# Recognizing the strand and helices of an XRE-family domain

The binder covered two adjoining surfaces of its target, the XRE-family helix-turn-helix domain of a DNA-binding transcriptional regulator from Eubacteriales. One was an N-terminal strand, the other a hydrophobic helical face bordered by charged residues. All structures and binding effects described here were computed, not measured.

Target sequence: MSQWLYQDYTIGSALKKLRTRAGLSQEQVASQLQIMNCNVSRAMYAQMETGSYGIRISVLVALKQIFKAEYEEFFVDLP

Starting minibinder, 77 residues: SKERIIRALKEFFDEIERLMKEYPEAWPRVPIIIHLFWEDDRLRLRTEAEPSSDEPERLEVVRRFREIAEELRRALQ

A model of the two together, with the target as the first chain:
Amino acid sequence: MSQWLYQDYTIGSALKKLRTRAGLSQEQVASQLQIMNCNVSRAMYAQMETGSYGIRISVLVALKQIFKAEYEEFFVDLP
Amino acid sequence: SKERIIRALKEFFDEIERLMKEYPEAWPRVPIIIHLFWEDDRLRLRTEAEPSSDEPERLEVVRRFREIAEELRRALQ
């Protein structure tokens, strides 16, 4: 677990937009992450949406697949 | 511009994902930190990548990562 992206801004608002577009609950996202061997609970994922400044690169890659998105969509809310 | 920065971030993570898939055994074993931060109203990049051993694939992952990071750093200037 040694590949991290840290930011001094959050991508939480973009995550919420992408999840809502995909029609998924936070629980469903966490379940899909666990199927993909990312150990992220619903509570952990909820914290990511509200303001986490660090994310494992593997989780970011998995979320791209779950949301069927491109990477630029995660950064649309840059300050 | 913001659109240029977002395009650069897209290219950066697309290349990272390709590197992960190209070296599925070595990638998880190379410590890497990507730090994106605002300074003087500009988005800046700090990276750390350390070979964890002298294995050829791990050295190549570090070399490729540093190359990809330099491309992003230039695009952010």

The binder's first strand paired with target residues S2 to D8. Its first helix lay across the helical face, setting F13 against target L5, L60, Y71 and F75.

## L36->Q

Binder L36, in the first strand, touched target L5 and made backbone hydrogen bonds with Y6 and D8. Glutamine was predicted to be neutral and was not kept. It preserved these contacts and reached target Q7 and Y9, suggesting that a polar side chain could serve here.

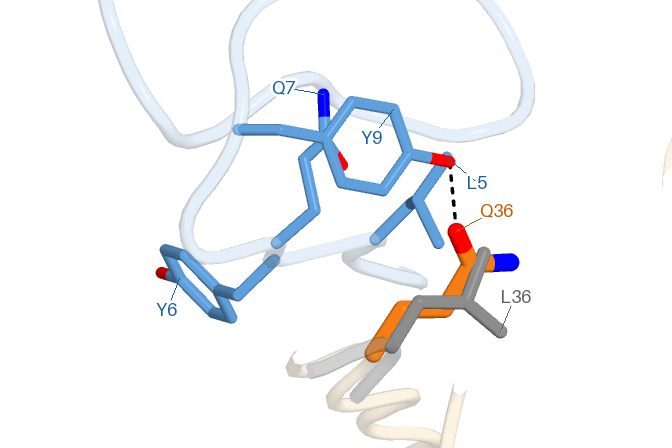
L36->Q beside target L5, Y6, Q7 and Y9, with the old side chain gray, the new one orange and target residues blue. These views use one predicted model apiece and draw its polar contacts as dashes; the text counts only contacts that most of the models share.

## I34->P + W38->N

In the same strand, I34 paired with target W4 and Y6 and touched L5 and I57, while binder W38 contacted target D8 and P79. The variant was predicted to bind more weakly and was dropped. Both positions largely disengaged, and the binder shifted. Proline lacks an amide hydrogen, which probably disturbed the pairing.

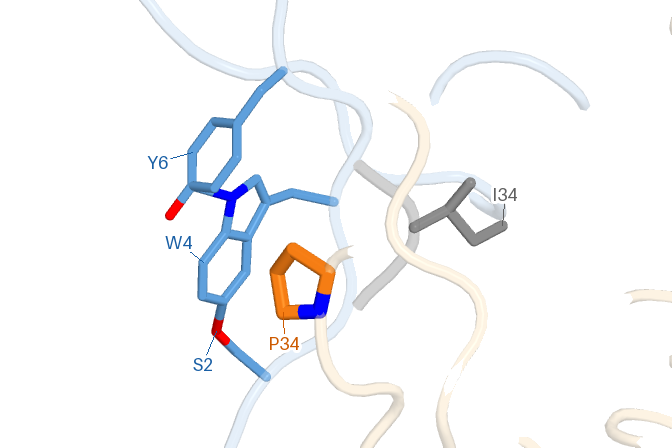
I34->P near target S2, W4 and Y6, with the old binder superimposed on the new pose.

## D14->A + V30->K

D14, in the first helix, lay near the similarly charged target E70, and strand residue V30 had a backbone hydrogen bond to target Q3. The result was a much poorer predicted binder and was discarded. Neither replacement held a lasting contact, and binder W27 also lost its Q3 bond. These losses may have outweighed any relief from repulsion.

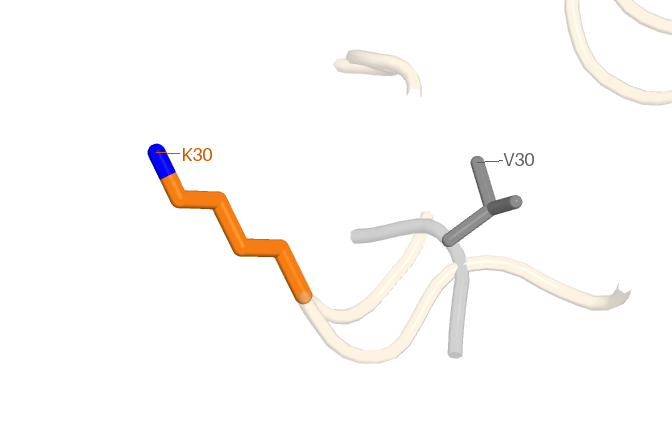
V30->K, with the old binder superimposed on the new pose and no target residue near enough to draw.

## K10->R + R29->G

K10, in the first helix, rested against target E72, while R29, in the second, only grazed target Q3. This variant was predicted to bind more tightly and became the best design so far. R10 added a salt bridge to E72, and G29 made no stable contact. The charge pairing plausibly helped, although neither mutation was tested alone.

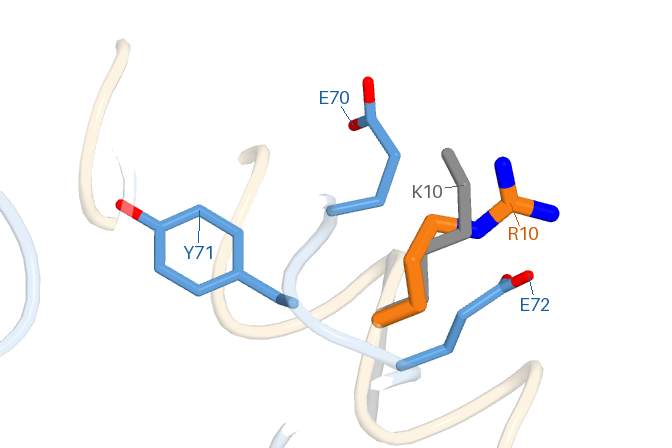
K10->R beside target E70, Y71 and E72.

## E17->D + L36->F

E17, in the first helix, touched target V61, formed a salt bridge with K64 and hydrogen-bonded to Y71. Binder L36 lay against target L5. By the model, the variant was far less likely to bind, and it was set aside. F36 retained the leucine's contacts, but D17 merely touched Y71, pointing to aspartate's shorter reach as a likely cause.

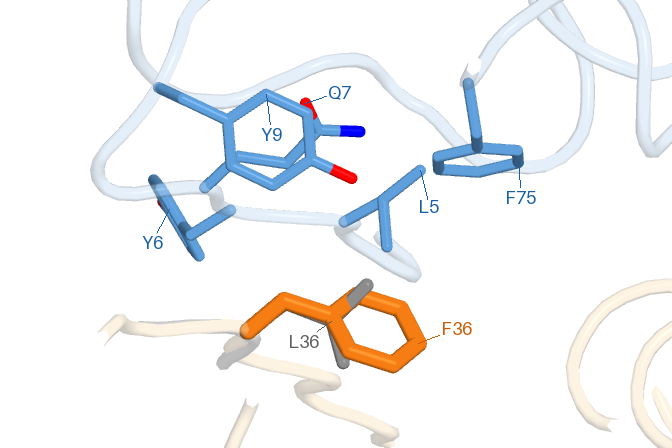
L36->F among target L5, Y6, Q7, Y9 and F75.

## I5->V + L9->E

Early in the binder's first helix, I5 brushed target L78 and L9 leaned on target F75. The pair was predicted to be deleterious and was not retained. V5 remained marginal, while E9 kept the F75 contact and hydrogen-bonded to target Y9. That bond may not have repaid the cost of placing a charge in hydrophobic surroundings.

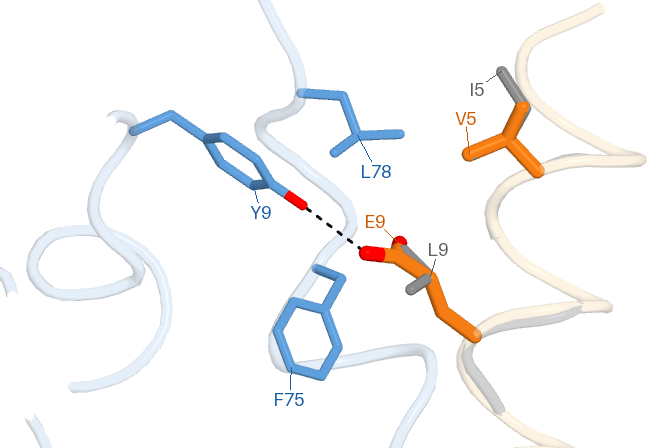
I5->V + L9->E beside target Y9, F75 and L78.

## R7->Q + W38->F

Binder R7, in the first helix, had no regular partner. W38 had a backbone hydrogen bond to target D8 and touched Y9 and P79. Predicted binding became much weaker, so neither mutation was kept. The glutamine stayed uninvolved, while F38 gained target L78 but lost the D8 bond, which may have secured this end of the strand.

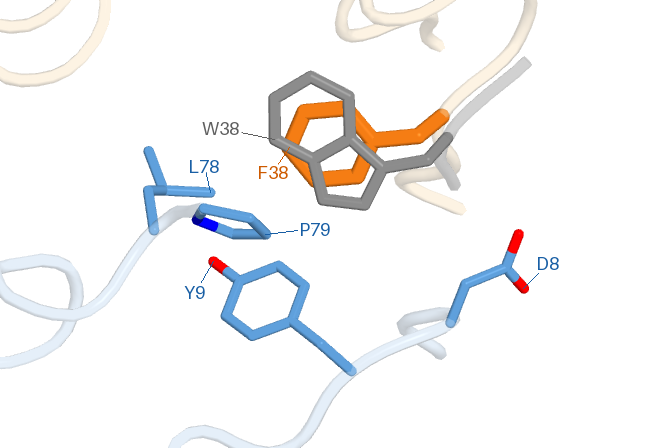
W38->F beside target D8, Y9, L78 and P79.

## P31->A + W38->H

Near opposite ends of the binder strand, P31 touched target M1 and W38 engaged target D8, Y9 and P79. The variant was a better predicted binder, and both mutations were carried forward. A31 still touched M1. H38 preserved the tryptophan's contacts and added hydrogen bonding and packing with D8, a possible source of the gain, though alanine may have contributed.

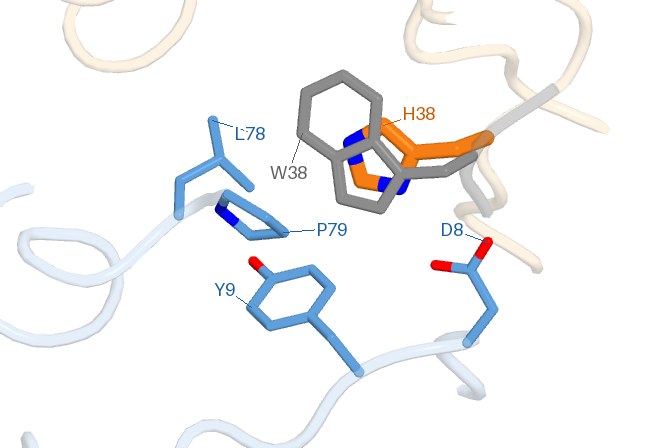
W38->H beside target D8, Y9, L78 and P79.

## P28->E

P28, in the binder's second helix, only skimmed target M1 and Q3. Glutamate was predicted to be beneficial and joined the best design so far. It was just as peripheral, and binder W27 lost a hydrogen bond to Q3, so the contacts did not explain the improvement.

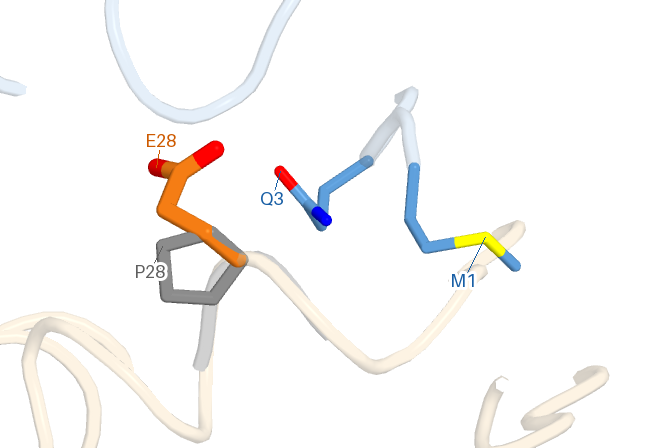
P28->E near target M1 and Q3.

## M20->T

M20, late in the first helix, rested on target V61. Predicted binding was essentially unchanged with threonine, and methionine stayed. T20 made no persistent contact, suggesting that this packing was dispensable.

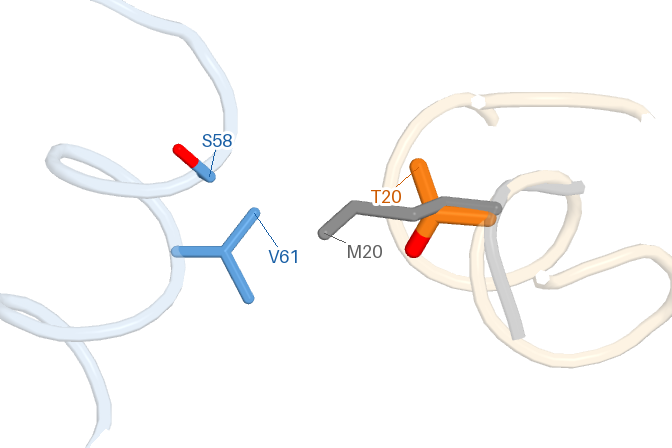
M20->T near target S58 and V61.

## W27->I + H38->Q

Binder W27 lay against target Q3 and I57, while H38 engaged target D8, Y9 and P79. The mutations were predicted to be strongly deleterious and were dropped. I27 retained only the backbone bond to Q3, and Q38 only the contact with P79. Losing either ring could have accounted for the decline.

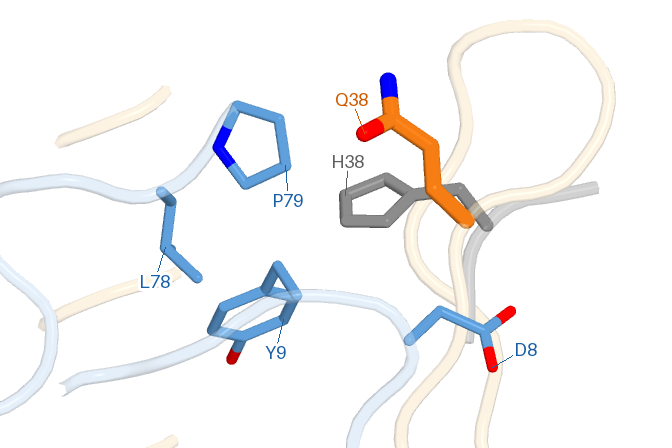
H38->Q beside target D8, Y9, L78 and P79.

## W27->Y + V30->Y

Binder W27 and V30 both had backbone hydrogen bonds to target Q3, with the tryptophan also touching I57. This variant was much less likely to bind, by the model, and was discarded. Both bonds disappeared: Y27 moved onto target S58, and Y30 scarcely reached the target's N-terminus. Crowding by the larger residue at 30 was one possible explanation.

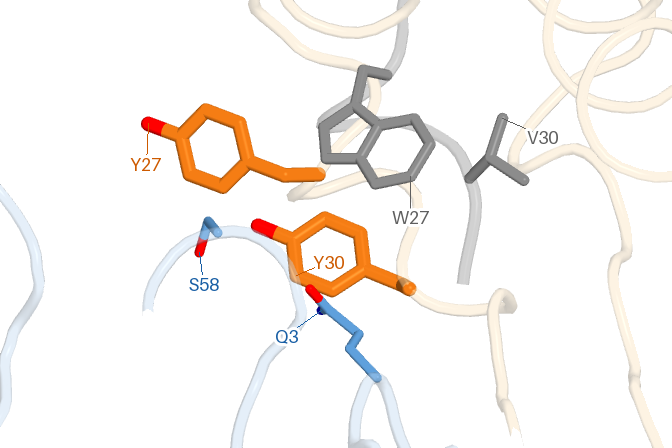
W27->Y + V30->Y near target Q3 and S58, with the old binder superimposed on the new pose.

## D14->E + F37->G

Binder D14 sat near target E70, and strand residue F37 touched target D8. The variant was predicted to bind more weakly and went no further. E14 reached target Y71 but remained near E70, G37 nearly lost D8, and binder E17 lost its salt bridge to target K64. Either that loss or a more flexible strand could have been responsible.

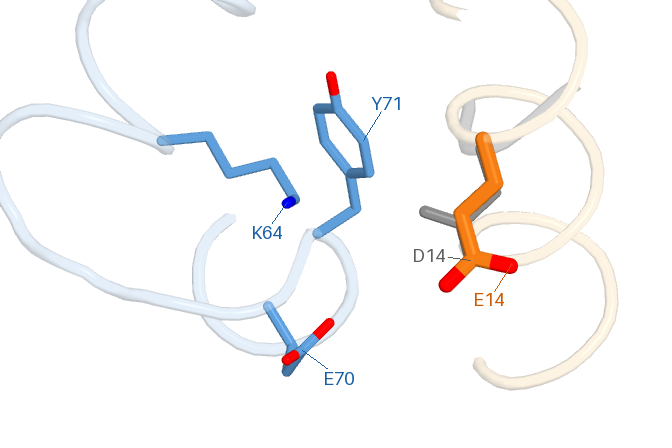
D14->E beside target K64, E70 and Y71.

## E17->P

In the best design so far, binder E17 engaged target V61, K64 and Y71. Proline made a far poorer predicted binder and was rejected. The variant could not be placed reliably on the target, leaving its contacts uncertain. Proline removed the carboxylate and probably distorted the helix as well.

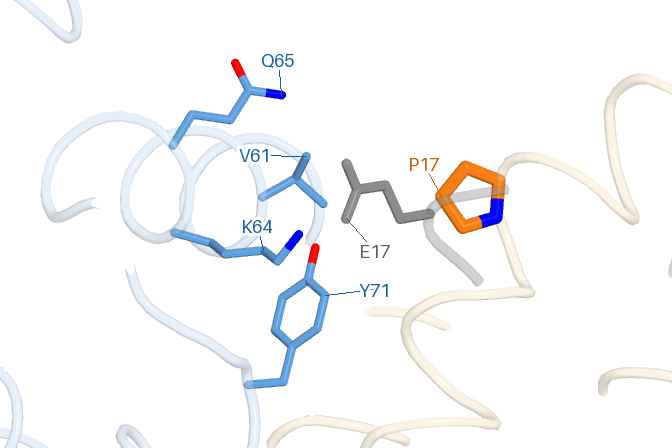
E17->P near target V61, K64, Q65 and Y71, with the variant superimposed on the earlier design's pose.

## I6->R

Binder I6, in the first helix, touched target E72. Arginine was predicted to make little difference and was not adopted. It lay against target F75 and V76 instead, while binder K2 lost its packing with target L78, perhaps an even exchange.

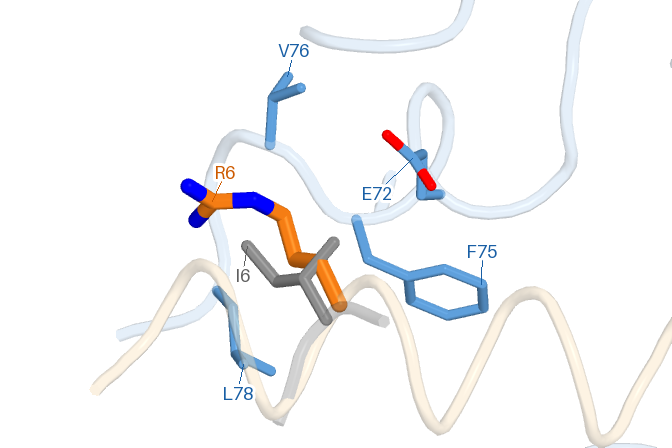
I6->R beside target E72, F75, V76 and L78.

## L36->A

Binder L36 still touched target L5 and paired with Y6 and D8. With alanine, the design was predicted to bind far more weakly, so leucine remained. The backbone pairing survived, but the L5 contact vanished, as did binder K2's hold on target L78. Since the tolerated glutamine had also reached L5, side-chain reach seemed more important than strict hydrophobicity.

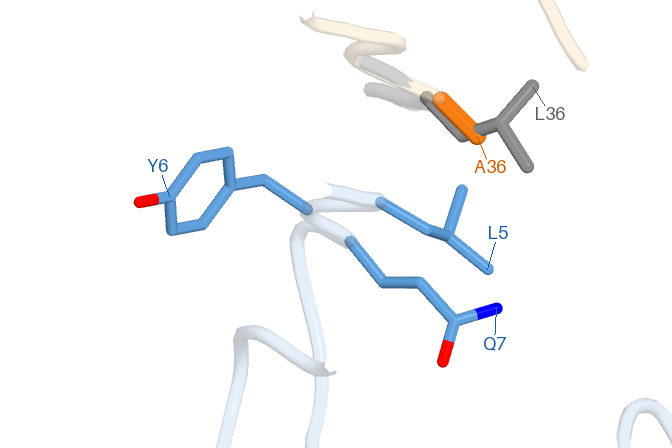
L36->A beside target L5, Y6 and Q7.

## V30->W + F37->Y

Along the binder strand, V30 had its backbone bond to target Q3 and F37 touched target D8. The pair was predicted to be highly deleterious and was not kept. W30 had no stable partner, Y37 only grazed target Y6, and binder F13 and E17 lost contacts too. Bulk at position 30 may have unsettled the wider interface.

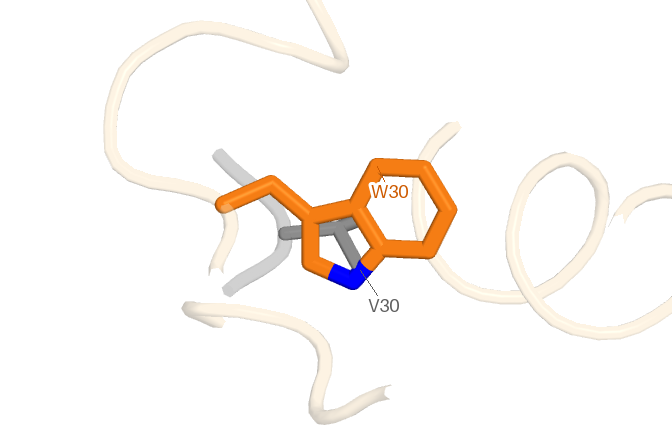
V30->W, with the old binder superimposed on the new pose and no target residue near enough to draw.

## K10->R + P28->E + R29->G + P31->A + W38->H

The best design overall combined these mutations. It was a far better predicted binder than the starting design, with a confidently modelled interface.

Final sequence: SKERIIRALREFFDEIERLMKEYPEAWEGVAIIIHLFHEDDRLRLRTEAEPSSDEPERLEVVRRFREIAEELRRALQ

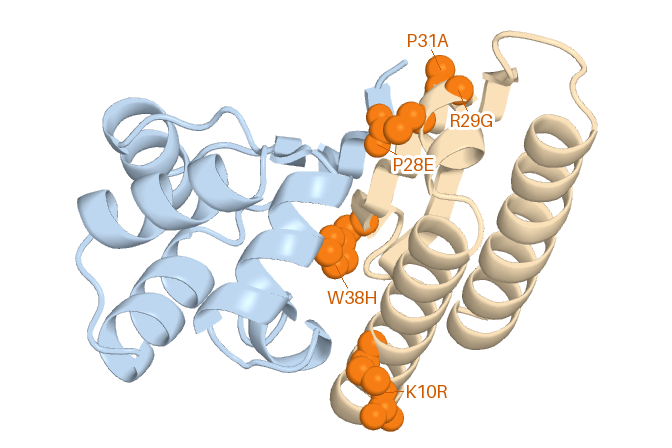
The final complex, with the target pale blue, the binder pale orange and side chains that differ from the start as orange spheres.

On this target, the predictions favored a binder strand whose I32, I34 and L36 paired with the target's N-terminal backbone, with a side chain at 36 long enough to reach target L5. They favored tryptophan at 27 and valine at 30 beside target Q3, and histidine at 38 beside target D8, although those preferences came only from paired mutations.

Along the binder's first helix, the favored pattern was a hydrophobic center flanked by complementary charges. L9 and the never-mutated F13 covered target F75, arginine at 10 met target E72, and glutamate at 17 reached target K64 and Y71. Binder positions 6 and 20 each tolerated a replacement.

The predictions argued most directly against proline at binder position 17 and alanine at 36. Paired mutations also cautioned against proline at 34, a negative charge at 9, a shorter acid at 17, long or bulky residues at 30, and replacements at 38 that gave up hydrogen bonding to target D8.